Side chains at the interface of a nanobody and a MarR family regulator

The target is a MarR family transcriptional regulator from Cytophagales, or possibly one domain of it. The site spans helices near both ends of its chain, along with neighbouring strands and loops.

Target sequence: MTEREFDIIDELYFVTSFRQLADALNLPLEELSAGLQALARQGYIKCFYPDPDTEVEYNPVNFNQQCAQYYYLATKKGLMIHNSR

Starting nanobody: EVQLVESGGGLVQPGGSLRLSCAASGFTLRRYLMSWVRQAPGKGLEWIGRIGLSGPTHYNPSLKSLVTISRDNSKNTLYLQMNSLRAEDTATYYCARLDFGKIIDDVPTFDSFYWGQGTTVTVSS

Nothing here is measured: every structure and outcome is a prediction. Numbering runs sequentially along each chain, without an antibody scheme. Each step makes one mutation in the template, the best design so far.

1. Problem: In CDR3, the binder's Ile103 hydrogen-bonds through its backbone to target Lys76. Is predicted binding enhanced by I103D? Solution: No, it is greatly diminished, and the template stays. No reliable pose emerges. Although the bond belongs to the backbone, the side chain may help position it.

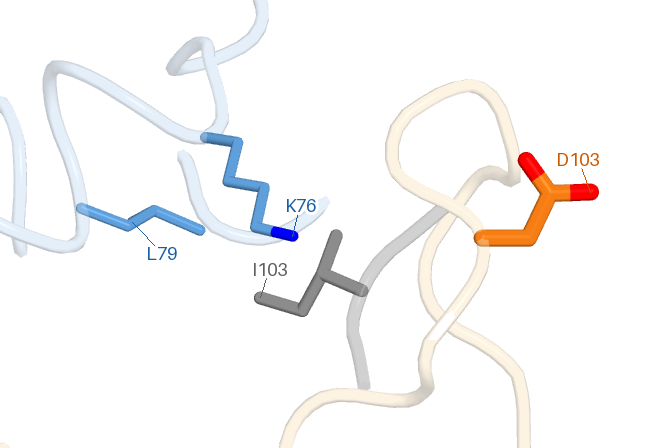
I103D laid onto the template's pose, with the old side chain gray, the new one orange, and target Lys76 and Leu79 blue. Dashes in these pictures mark polar contacts in a single prediction; a bond that most other predictions lack is treated as absent in the text.

2. Problem: The binder's Pro108, in CDR3, rests against target Phe14. Does P108Y give the target a stronger partner? Solution: No, a weaker one is predicted, so proline stays. The variant cannot be placed confidently. Proline's compact, rigid ring probably fits this aromatic surface while bracing the loop.

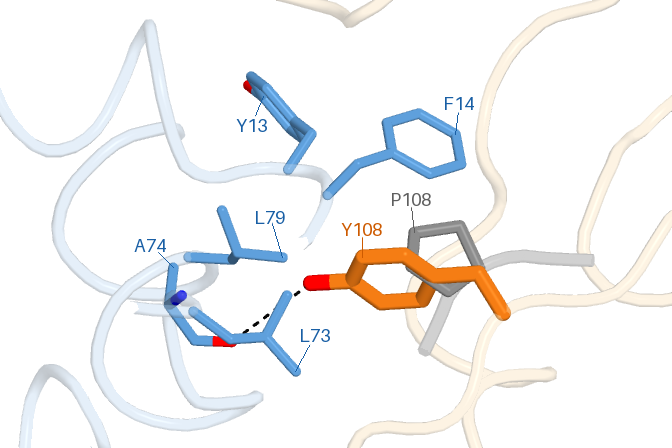
P108Y beside target Tyr13, Phe14 and Leu73.

3. Problem: Asp106, in CDR3, forms a salt bridge with target Lys46, lies against Lys46 and Thr75, and hydrogen-bonds to the Lys76 backbone. Does computed binding rise after D106H? Solution: No, it falls, and aspartate remains. The pose is uncertain, but a mostly neutral histidine is unlikely to replace the charge pair.

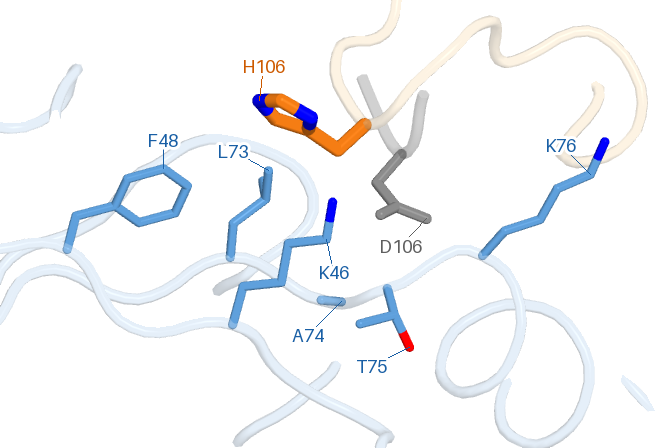
D106H among target Lys46, Thr75 and Lys76.

4. Problem: Tyr32, in CDR1, only grazes target Asn83. If we swap in Y32L, does the binder hold on any differently? Solution: Yes, it is predicted to lose much of its hold, so we keep tyrosine. There is no dependable pose, and so faint a contact cannot explain the loss. Perhaps the ring supports the binder's own loops.

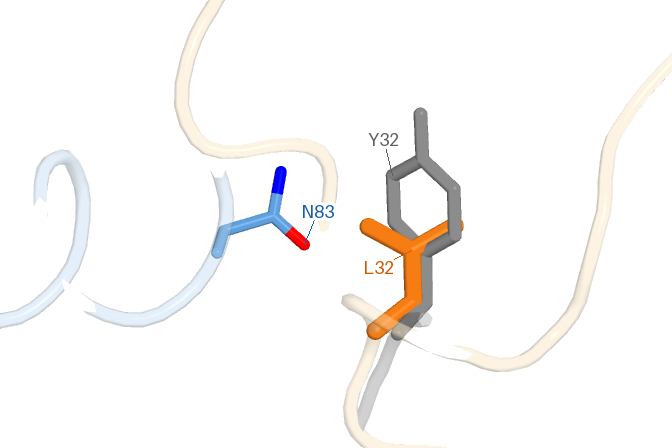
Y32L laid onto the template's pose, near target Asn83.

5. Problem: Leu33, also in CDR1, leans on target Tyr13. Should L33H be avoided? Solution: Not necessarily; it is about neutral in the prediction, though the template keeps leucine. Histidine still meets Tyr13 and now contacts target Asp10, hydrogen-bonding to its side chain and backbone. The cost of taking polar groups out of water may cancel that gain.

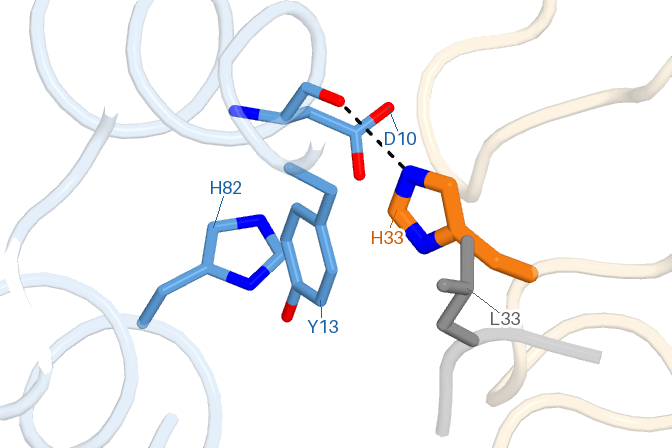
L33H with target Asp10, Tyr13 and His82.

6. Problem: Asp105, in CDR3, just brushes target Lys46. Should we expect D105G to leave binding intact, or change it? Solution: Expect a large change for the worse; the template stands. No trustworthy pose results, and the old contact explains little. Glycine may make the loop too flexible.

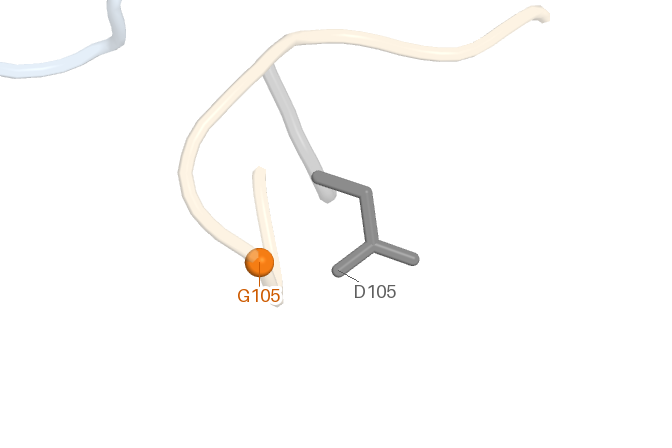
D105G, with no target residue close enough to draw.

7. Problem: Return to the binder's Asp106, paired with target Lys46. Is binding enhanced by D106Q? Solution: No, predicted binding is diminished, and we set the mutation aside. Its contacts cannot be assigned reliably. Glutamine can hydrogen-bond but is longer and uncharged, which suggests that polarity alone is insufficient.

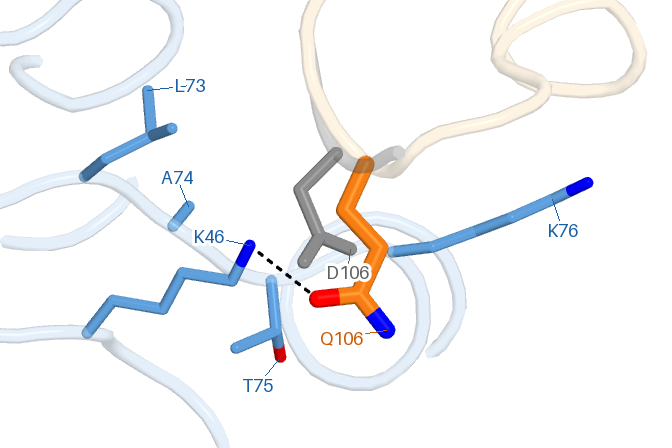
D106Q near target Lys46, Thr75 and Lys76.

8. Problem: The binder's Asp106 touches two target lysines, Lys46 and Lys76. Does D106K give the target a stronger partner? Solution: No, a weaker one is computed, leaving the template unchanged. The pose is unresolved, but a positive side chain would plausibly be repelled here.

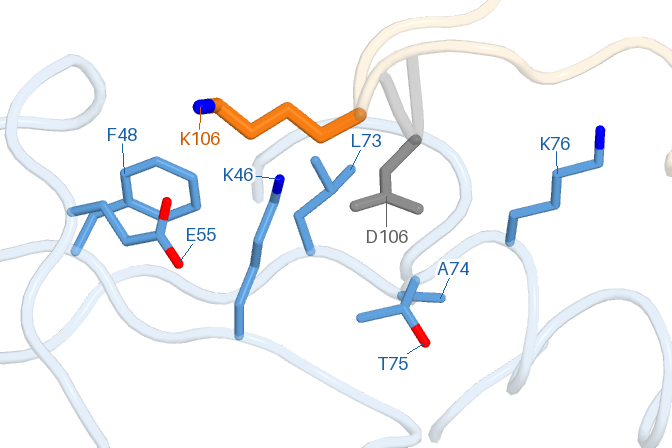
D106K laid onto the template's pose, near target Lys46, Glu55 and Lys76.

9. Problem: Besides its salt bridge, the binder's Asp106 bonds to the backbone of target Lys76. Does binding rise after D106P? Solution: No, it falls steeply in the prediction, and aspartate stays. No convincing pose is found. Proline removes the charge and may also distort CDR3.

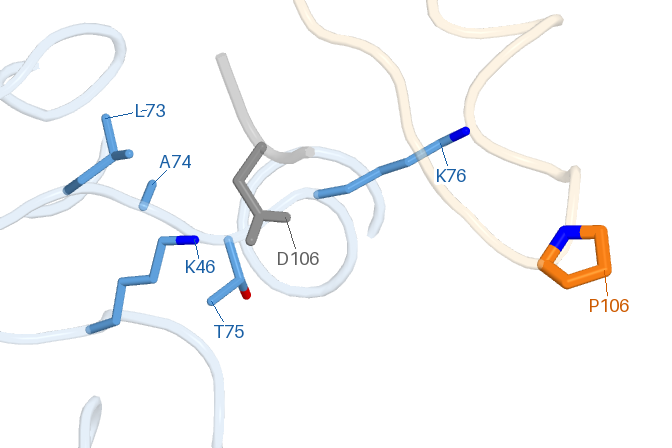
D106P laid onto the template's pose, by target Lys46, Thr75 and Lys76.

10. Problem: Val107, in CDR3, scarcely reaches target Leu73. If we swap in V107R, does the binder hold on differently? Solution: Yes, it is predicted to hold on better, and this becomes the template. Arginine lies against target Phe48, hydrogen-bonds to the Pro52 backbone and forms a salt bridge with Asp53. Its reach and charge likely engage a patch that valine misses. Elsewhere, binder Phe100 gains contact with target Met80, while binder Arg31 loses its bond to the target's Arg85 backbone.

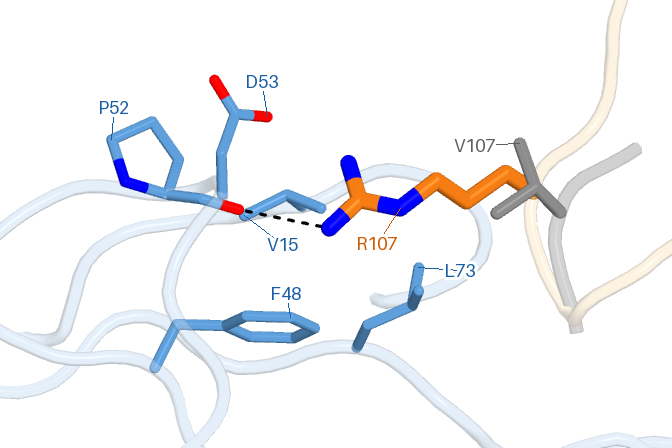
V107R with target Phe48, Pro52, Asp53 and Leu73.

11. Problem: The binder's Arg107 now engages target Phe48, Pro52 and Asp53. Should R107K be avoided? Solution: Yes, predicted binding drops, so arginine is retained. Lysine contacts only target Leu73. Charge alone seems inadequate; arginine's flat tip can both lie against a ring and donate several hydrogen bonds.

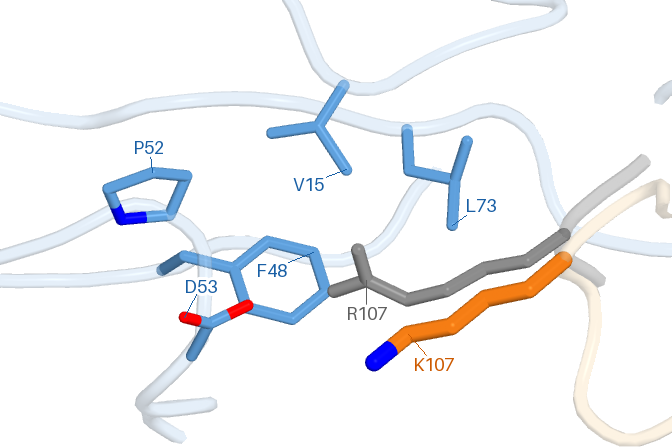
R107K with target Phe48, Pro52, Asp53 and Leu73.

12. Problem: His58, in CDR2, hydrogen-bonds to target Glu11. Should we expect H58F to leave binding intact, or change it? Solution: Expect it to become far worse; histidine stays. Phenylalanine rests on target Gln20 instead and cannot supply the hydrogen bond. That loss probably matters, even though binder Arg50 picks up a salt bridge and a hydrogen bond with Glu11.

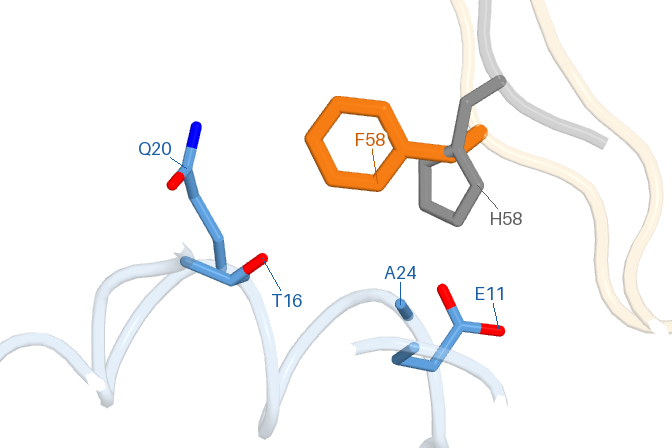
H58F near target Glu11 and Gln20.

13. Problem: Pro56, in CDR2, makes only glancing contact with target Asp10 and Glu11. Is binding enhanced by P56R? Solution: Yes, predicted binding is enhanced, and P56R joins V107R in the template. Arginine settles against Glu11 and forms a salt bridge with it. Matching this acidic helix apparently outweighs the loss of binder Ser54's bond to target Asp7.

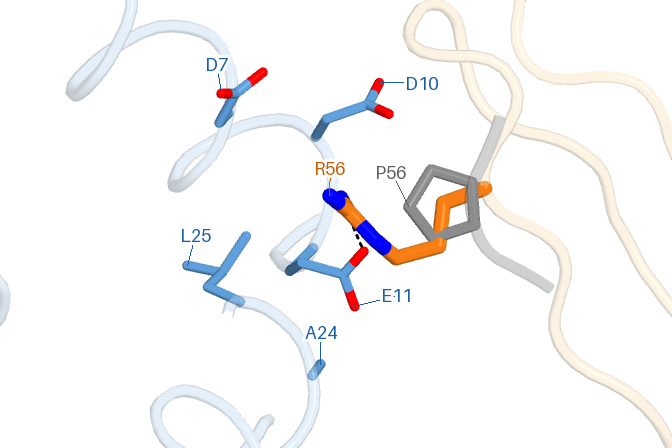
P56R beside target Asp7, Asp10 and Glu11.

14. Problem: In this template, CDR3's Phe100 sits against target Asn83. Does F100V give the target a stronger partner? Solution: Yes, a stronger one is predicted, and the mutation is carried forward. Valine contacts target Leu79, and the backbone of binder Gly101 gains a hydrogen bond to target Lys76. The smaller hydrophobic group may let the loop seat more closely.

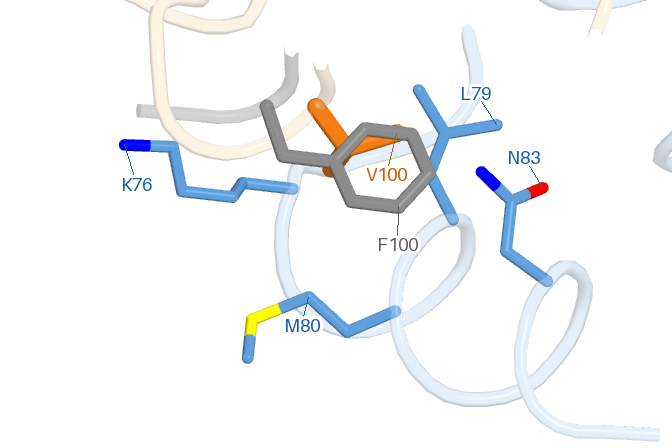
F100V among target Lys76, Leu79, Met80 and Asn83.

15. Problem: Leu53, in CDR2, contacts target Phe6, and its backbone bonds to target Asp10. Does binding rise after L53F? Solution: No, computed binding falls, so leucine remains. Both interactions persist, and binder Arg56 even gains a salt bridge with target Asp7. The contacts do not explain this result.

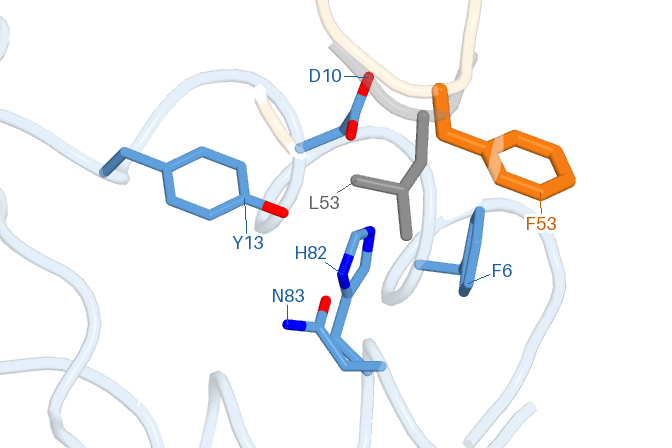
L53F near target Phe6, Asp10 and Tyr13.

16. Problem: In the current template, CDR2's Ser54 hydrogen-bonds to target Asp7 and Asp10. If we swap in S54Y, does the binder hold on differently? Solution: Yes, its predicted hold loosens, and we keep serine. Tyrosine touches more of the helix and bonds to target Glu3 and Arg85, but of the original bonds only the one from its backbone to Asp10 survives. Binder Leu53 also loses contact with target Phe6, suggesting that the ring crowds its neighbour.

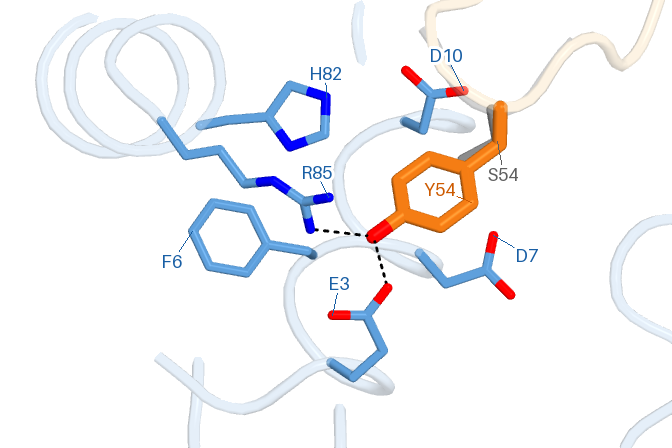
S54Y with target Glu3, Phe6, Asp7, Asp10 and Arg85.

17. Problem: The binder's Asp106 still engages target Lys46, Thr75 and Lys76. Should D106Y be avoided? Solution: Yes, modelled binding drops, and the template stands. Tyrosine lies against Lys46 without the salt bridge or hydrogen bond. As with every replacement here, the missing carboxylate is a likely cause.

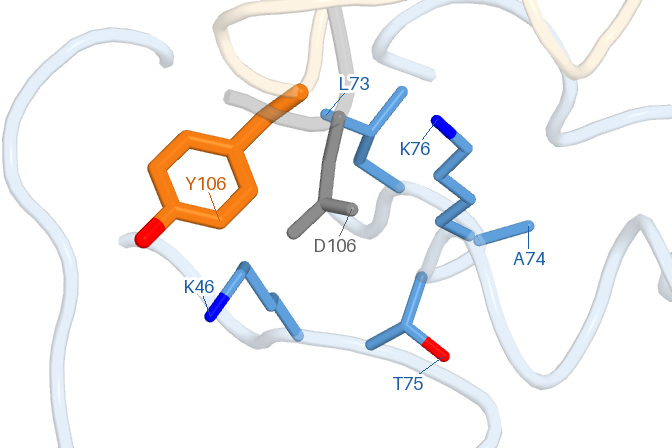
D106Y beside target Lys46, Thr75 and Lys76.

18. Problem: The binder's Ile103 retains its backbone bond to target Lys76. Should we expect I103E to leave binding intact, or change it? Solution: Expect a change for the worse, so isoleucine stays. Glutamate hardly meets Lys76, and the backbone bonds from binder positions 101 and 103 both disappear. Despite the nearby lysine, both acids tried here may disturb a loop shape that isoleucine supports.

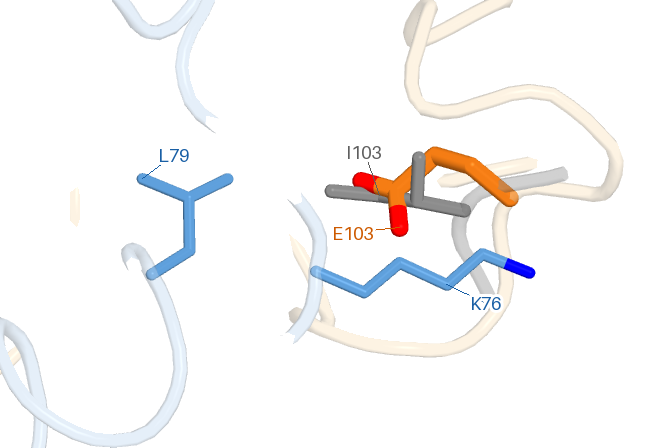
I103E near target Lys76 and Leu79.

The best design in the series carries P56R, F100V and V107R. It is predicted to bind far better than the starting nanobody, and its interface is modelled with confidence.

Final sequence: EVQLVESGGGLVQPGGSLRLSCAASGFTLRRYLMSWVRQAPGKGLEWIGRIGLSGRTHYNPSLKSLVTISRDNSKNTLYLQMNSLRAEDTATYYCARLDVGKIIDDRPTFDSFYWGQGTTVTVSS

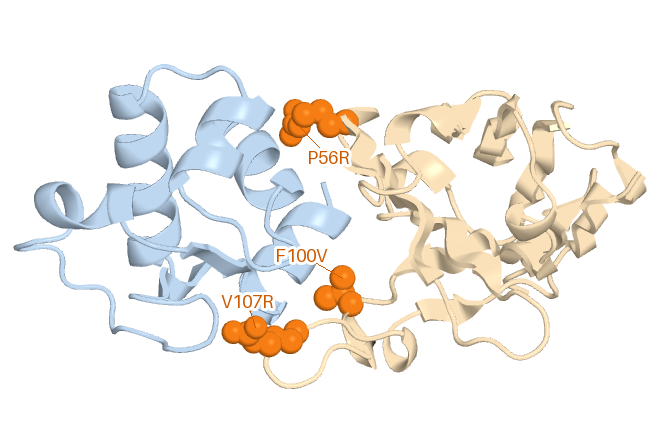
The final complex, with the target pale blue, the binder pale orange, and the P56R, F100V and V107R side chains as orange spheres.

What, then, does this target want? Along its acidic helix, at Asp7, Asp10 and Glu11, the predictions favor positive charge and hydrogen-bond donors from CDR2: Arg56, His58 and a small Ser54. In CDR3 they favor adjacent opposite charges, with Asp106 facing target Lys46 and Arg107 reaching target Phe48 and Asp53.

They also favor modestly sized nonpolar side chains: binder Leu53 on target Phe6, Val100 on target Leu79, and Pro108 on target Tyr13 and Phe14. Binder Leu33, Leu98 and Arg50 also cover that aromatic pair, though histidine does about as well at 33 and the other two are untested. The backbones of binder Gly101 and Ile103 hold target Lys76.

In the binder, the predictions argue against replacing Asp106, putting an acid at 103 or lysine at 107, and using the aromatic substitutions tried at 53, 54, 58 and 108. They also favor keeping Tyr32 and Asp105, which seem to matter despite making little contact with the target.